The starting design is an 84-residue helical minibinder set against a polypeptide N-acetylgalactosaminyltransferase from Chromadorea. Its first, second and fourth helices hold the target's mostly looped N-terminal stretch, and the second also reaches a neighboring aromatic patch.

Target sequence: MKEVAFDQDKFYPAVEPPDEANGELKNMAAKKCVDTQFKGGSERFELRKCISEDASGGGEQNLRLSFWQDIRPKTRTMCFDVSTSTVRAPVVLFGCHGMKGNQEFRYRMSTKQLFHPVSNQCMDCDPERGEIFMNPCDHSKLSQKWEWQNLNEDVIRERHHKEVDL

Starting binder: MSAKEKLEEITELFLEIQNTDDPSIRYRSQERIAILLMEILTKDGLLSEAEIEEYREEVRKAESPKELFPIFMKLLEAYKKQQQ

This is the structural model for those sequences.
Amino acid sequence: MKEVAFDQDKFYPAVEPPDEANGELKNMAAKKCVDTQFKGGSERFELRKCISEDASGGGEQNLRLSFWQDIRPKTRTMCFDVSTSTVRAPVVLFGCHGMKGNQEFRYRMSTKQLFHPVSNQCMDCDPERGEIFMNPCDHSKLSQKWEWQNLNEDVIRERHHKEVDL
Amino acid sequence: MSAKEKLEEITELFLEIQNTDDPSIRYRSQERIAILLMEILTKDGLLSEAEIEEYREEVRKAESPKELFPIFMKLLEAYKKQQQ
């Protein structure tokens, strides 16, 4: 190990960079919102009536698309996680680790899809049952189109500008 | 990754933190340090089981690189003793 001089005066707390989106995440086919339902690890969650439209039906629908490129409830460190690449792969909650991988999602503003790079799939749903799962990306499917209550377009463009060029 | 490689990466991450004003780089570096420290504590056998849980809790509670640094130095010292 090399000897290194550290300047501990520089070790002040880091400030978390802004979210790319937050609030309700609504499916355009189902017209319902993702609800993480206060679920624990390895548990699936589903679409429910959006709290903004019917407060009696909601649970945990205020979500963040964070700096870490993961999706998590605003008040908890539990992240959307996809561990397989199969058709209709489940989406579960798992402790956030900040290392992308199975927890990485990209919101494609042009197609309104939530893309999962590791599985090369997009978030999809069964509008009738409210089930959420992953499927091969198909931008013609309304069930794969999602709208965030609050979208921070400038943050997305700044953070991902090189990927838009690819 | 070996304990040596993890400790070397943590060293570079602290250097990155001290040498940049970029909030994204600083934030990612701080979180990566915590992750690597947790891996060393859990997997690499440098400390006793009693010590491990105390330090794991300290890593979880840390809100700054300054709070993570003593834990890193403890693990670095333990690694050096193992090499003697």

Helices 1 and 4 gather around the target's Phe6 and Phe11, while helix 2 runs past target Tyr12 through Pro17 and meets Phe67 and Trp68. All structures and binding effects here are computed, and none has been tested by experiment.

What happens when the binder's arginine 32 goes to lysine, glutamate 63 to serine and glutamate 67 to aspartate? The first two graze target Met99 and Pro13, respectively, and the third has no lasting contact. Predicted affinity holds about level, so the starting design remains the incumbent. Of the new residues only Ser63 brushes the target, suggesting that these positions are peripheral.

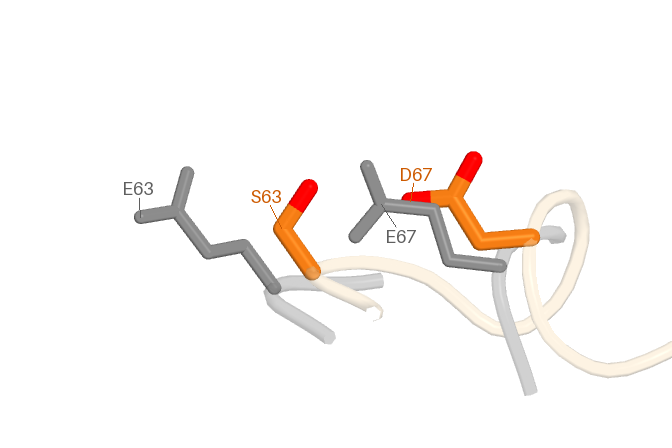
Glutamate 63 to serine and glutamate 67 to aspartate, with old side chains gray and new ones orange; target residues, blue in other close-ups, are too distant to appear. In every panel, a dashed line is a polar contact in that particular model; the description keeps to bonds found in a majority of the models.

How about glutamine 18 to asparagine, glutamate 31 to tyrosine and serine 64 to threonine? Gln18 hydrogen-bonds to the target's Asp7 backbone and touches Lys10, Glu31 meets target Trp68, and Ser64 meets target Pro13. Computed binding goes down. The mutant has no reliable placement, so the cause is unclear, though asparagine may be too short to keep the hydrogen bond.

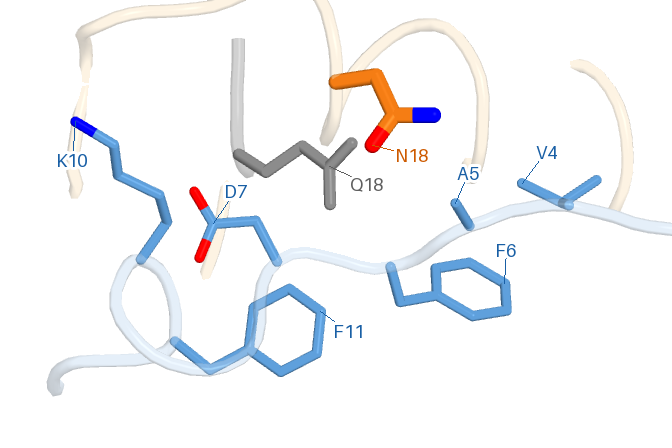
Glutamine 18 to asparagine, overlaid on the incumbent's pose near target Asp7 and Lys10.

What does tyrosine 27 to leucine do alone? The ring lies against target Ala14 through Pro17, plus Phe67 and Trp68. The swap is predicted to weaken binding, and the docking becomes uncertain. Leucine probably cannot bridge both target loops as a broad aromatic ring does.

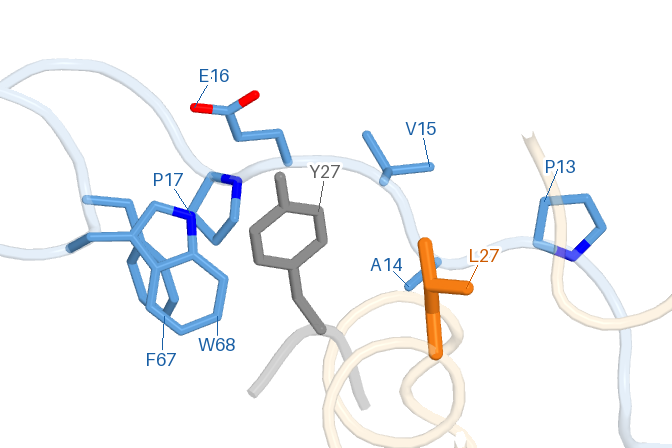
Tyrosine 27 to leucine, overlaid on the incumbent's pose near target Pro17, Phe67 and Trp68.

What comes of leucine 15 to tryptophan, isoleucine 35 to valine and glutamate 63 to tyrosine? Leu15 rests on target Phe6, while the others skim target His97 and Pro13. This is a poorer predicted binder, with no dependable contacts to inspect. Tryptophan might crowd Phe6, but any of the three could be responsible.

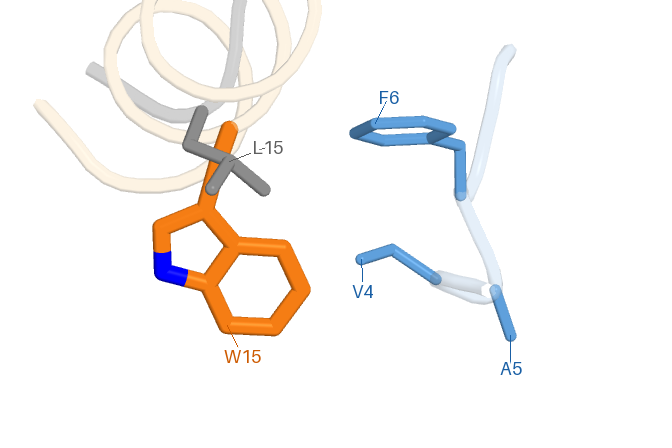
Leucine 15 to tryptophan beside target Val4, Ala5 and Phe6.

How do two aromatics fare, glutamine 18 to tyrosine and serine 64 to phenylalanine? The original pair contacts target Asp7, Lys10 and Pro13. Predicted affinity falls, and no convincing pose emerges. Losing the glutamine's hydrogen bond is one plausible cause, and added bulk is another.

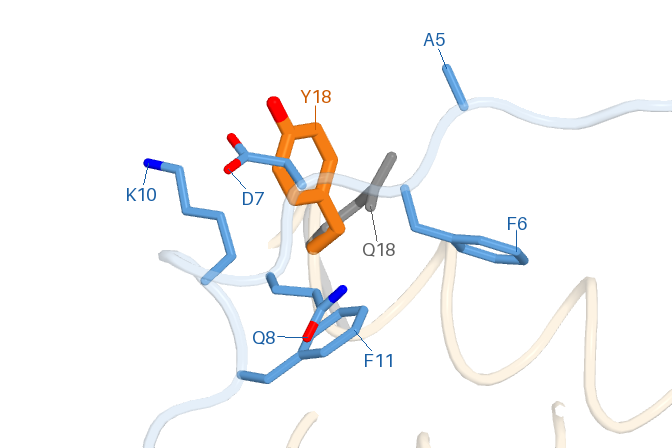
Glutamine 18 to tyrosine, overlaid on the incumbent's pose near target Asp7, Lys10 and Phe11.

What about proline 65 to tyrosine? The proline begins helix 4 and nestles against target Phe11. The mutant is expected to be a weaker binder, and its placement is doubtful. Proline's compact, rigid ring may both start the helix and fit a space too tight for tyrosine.

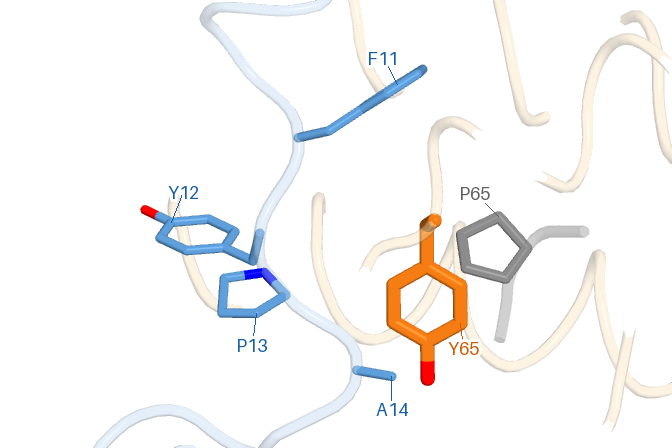
Proline 65 to tyrosine beside target Phe11 through Ala14.

Does glutamine 30 to glycine change anything? Gln30 leans on target Ala14 and hydrogen-bonds to its backbone. Computed binding drops, leaving no trustworthy pose. Glycine has no side chain to make that bond and may also loosen helix 2.

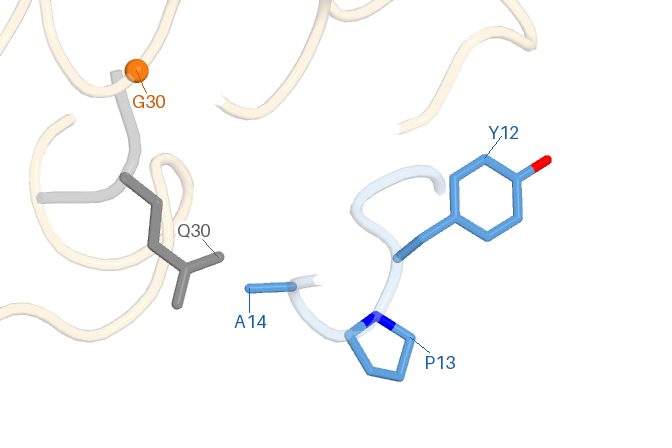
Glutamine 30 to glycine beside target Tyr12, Pro13 and Ala14.

What follows from glutamate 31 to histidine? The glutamate lies against target Trp68. Predicted affinity falls. With the docking unresolved, contacts offer no explanation.

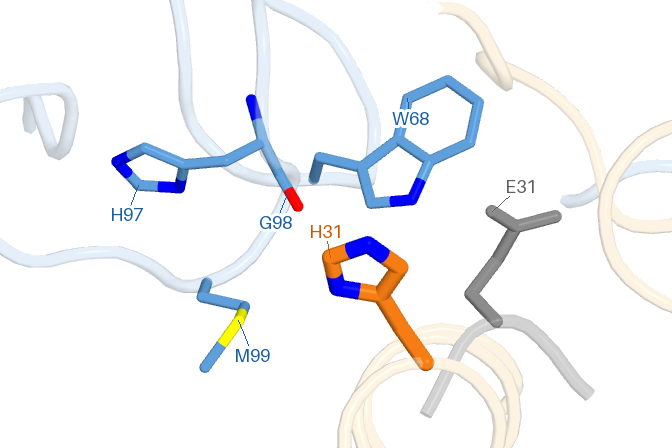
Glutamate 31 to histidine near target Trp68, His97 and Met99.

What if leucine 15 goes to histidine and serine 64 to asparagine? Leu15 covers target Phe6 from helix 1, and Ser64 touches target Pro13 from a loop. The result is a poorer predicted binder that finds no settled position. A polar ring may suit Phe6 less well than leucine does, though the asparagine could also contribute.

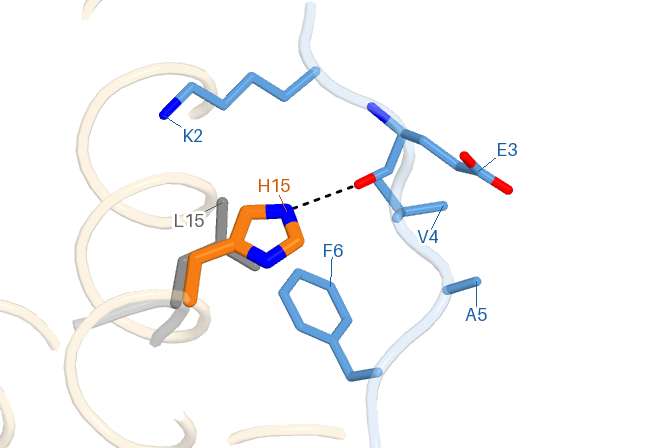
Leucine 15 to histidine near target Val4, Ala5 and Phe6.

How does isoleucine 35 to arginine work with lysine 66 to serine? Ile35 only grazes target His97, while Lys66 lies along target Phe11 and shares a backbone hydrogen bond with it. The pair is predicted to strengthen binding, and this mutant becomes the incumbent. Arg35 now presses against His97 and hydrogen-bonds to its backbone, while Ser66 keeps the backbone bond but loses the packing. Arginine's reach may explain the gain, though this mutant alone cannot separate the swaps.

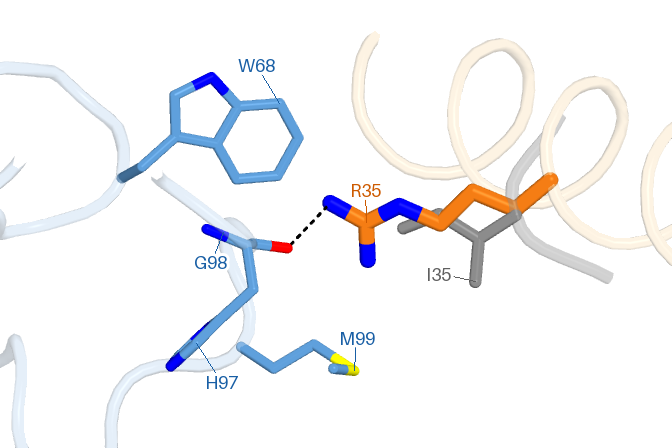
Isoleucine 35 to arginine near target Trp68, His97 and Met99.

What becomes of phenylalanine 14 to tyrosine, glutamine 18 to lysine and proline 65 to leucine? Phe14 touches target Phe6 and Phe11, Gln18 bonds to target Asp7, and Pro65 flanks Phe11. Computed binding goes down sharply, and the complex cannot be modelled reliably. All three swaps fall around the same target segment, so its fit may be disturbed from several sides.

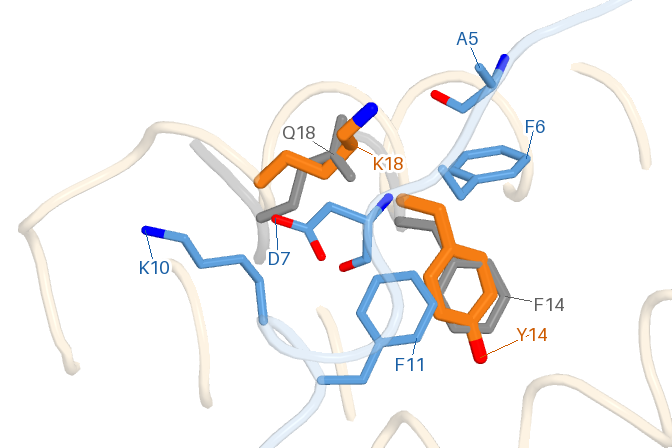
Glutamine 18 to lysine and phenylalanine 14 to tyrosine, overlaid on the incumbent's pose near target Phe6, Asp7 and Phe11.

What does returning serine 66 to lysine do? The serine holds target Phe11 only through its backbone. Predicted affinity rises greatly, giving a new incumbent that differs from the start only by Arg35. Lysine keeps the hydrogen bond and again lies along Phe11, probably covering the ring with its long hydrocarbon stem. The earlier gain therefore appears to have come from the arginine, despite the serine.

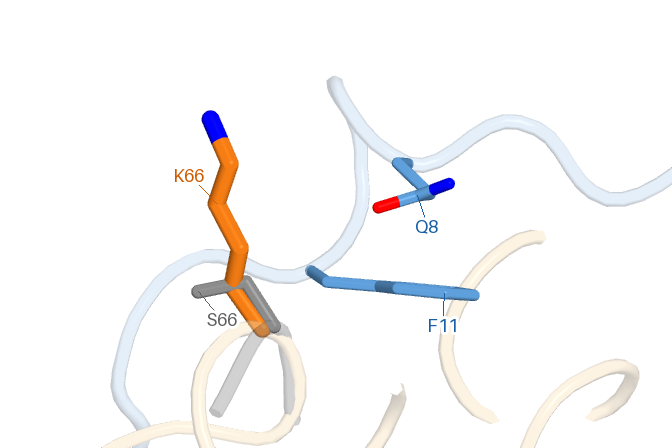
Serine 66 to lysine beside target Gln8 and Phe11.

How about isoleucine 17 to valine, aspartate 22 to glutamate and serine 24 to glycine? Ile17 skims target Lys10 and Phe11, Asp22 has no regular partner, and Ser24 rests on target Phe67. Computed binding is essentially unchanged, and the incumbent stays. Val17 and Gln18 settle against Phe11 while Gly24 only brushes target Pro17 and Phe67, so small gains and losses may cancel.

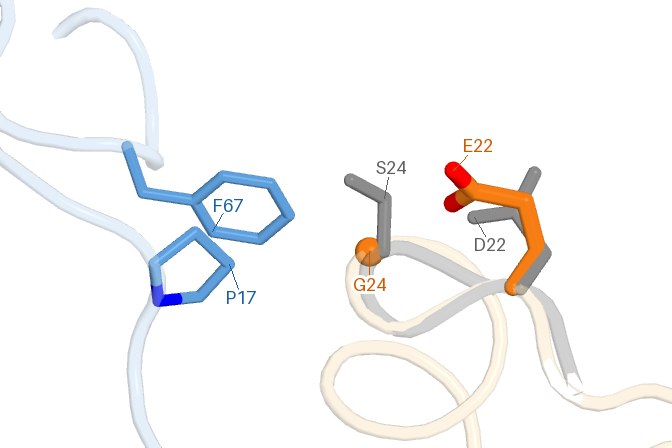
Serine 24 to glycine and aspartate 22 to glutamate, with target Pro17 and Phe67.

What comes of phenylalanine 14 to leucine, serine 24 to glycine and alanine 34 to arginine? Phe14 meets target Phe6 and Phe11, Ser24 meets target Phe67, and Ala34 makes no lasting contact. This mutant is expected to be a stronger binder, and all three swaps pass into the incumbent. Leu14 keeps both partners, Gly24 eases off Phe67, and Arg34 gains no firm contact. These contacts do not explain the improvement, and no single swap can claim it.

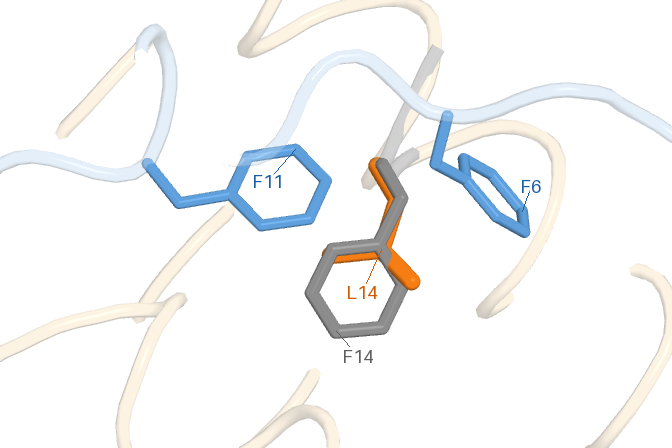
Phenylalanine 14 to leucine beside target Phe6 and Phe11.

What does isoleucine 17 to valine do by itself? The isoleucine sits on helix 1 at the fringe of target Lys10 and Phe11. Predicted affinity hardly moves, so the swap is not kept. Valine grazes the same residues and Gln18 picks up Phe11, suggesting that the missing methyl group matters little.

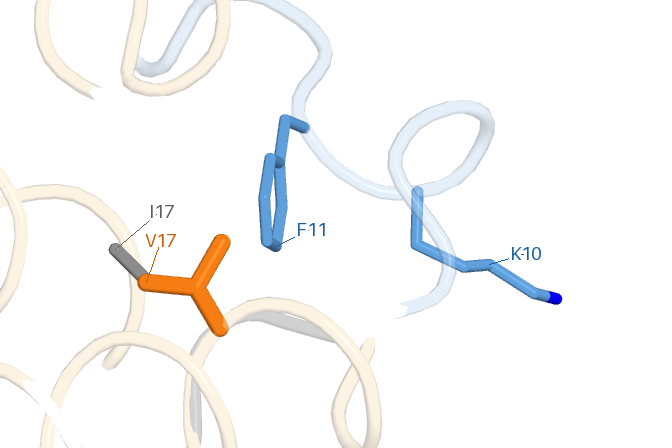
Isoleucine 17 to valine near target Lys10 and Phe11.

What happens with leucine 7 to isoleucine, arginine 26 to glutamine and glutamate 31 to arginine? Leu7 touches target Met1 and Glu31 touches target Trp68, while Arg26 lies on target Tyr12 and hydrogen-bonds to the Lys10 and Tyr12 backbones. The mutant is a far poorer predicted binder, with no credible docking. Glutamine may fall short of those bonds, but replacing Glu31 has already proved costly alone.

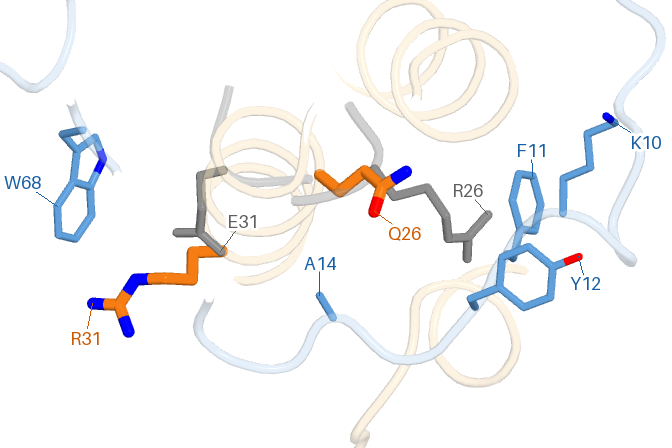
Arginine 26 to glutamine and glutamate 31 to arginine near target Lys10, Tyr12 and Trp68.

How do arginine 26 to tyrosine and arginine 28 to valine fare? Arg26 holds the backbone of target Lys10 and Tyr12, and Arg28 lies across target Phe67 and Trp68. The pair is predicted to weaken binding greatly. Both new residues keep those contacts, Tyr26 adds target Ala14, and Ile17 gains target Phe11. However, Gln30 and Lys66 lose their hydrogen bonds, and Phe72 leaves target Phe6. The binder may have shifted to accommodate the swaps at the expense of its wider fit.

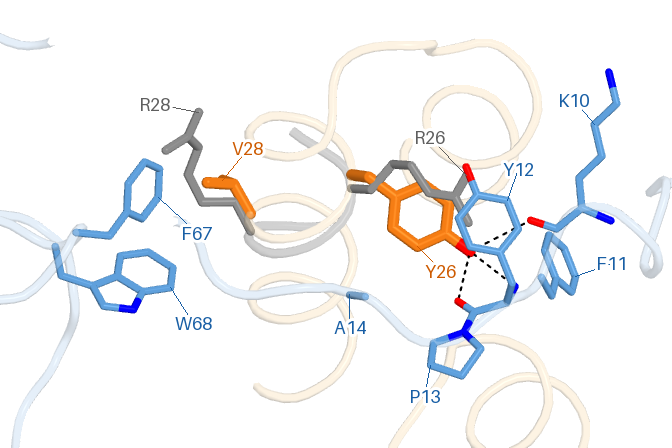
Arginine 26 to tyrosine and arginine 28 to valine near target Tyr12, Ala14, Phe67 and Trp68.

The best design overall carries phenylalanine 14 to leucine, serine 24 to glycine, alanine 34 to arginine and isoleucine 35 to arginine. It is a far better predicted binder than the start, with a confidently modelled interface.

Final binder: MSAKEKLEEITELLLEIQNTDDPGIRYRSQERIRRLLMEILTKDGLLSEAEIEEYREEVRKAESPKELFPIFMKLLEAYKKQQQ

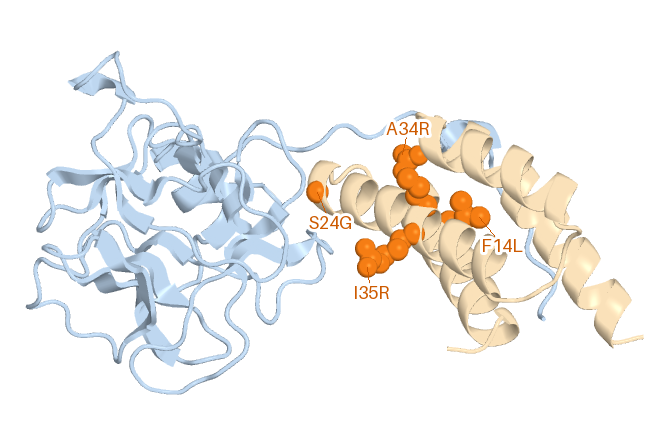
The final complex, with the target pale blue, the binder pale orange and the side chains that differ from the start as orange spheres.

For this target, the predictions favor a snug, largely nonpolar cradle around its Phe6 and Phe11, built from the binder's Thr11, Leu14, Leu15, Pro65, Phe69, Phe72 and the long stem of Lys66. They also favor polar side chains long enough to reach the target's exposed backbone: Gln18 to Asp7, Arg26 to Lys10 and Tyr12, Gln30 to Ala14, and Arg35 to His97. The target's Phe67 and Trp68 patch appears best served by an aromatic Tyr27, supported by Arg28 and Glu31.

Single swaps argue against leucine at binder position 27, glycine at 30, histidine at 31, tyrosine at 65 and serine at 66. Changes at 15, 18, 26 and 64 also accompany lower predicted affinity, though only ever in combination. Positions 17, 22, 24, 32, 63 and 67 appear to leave room for modest variation.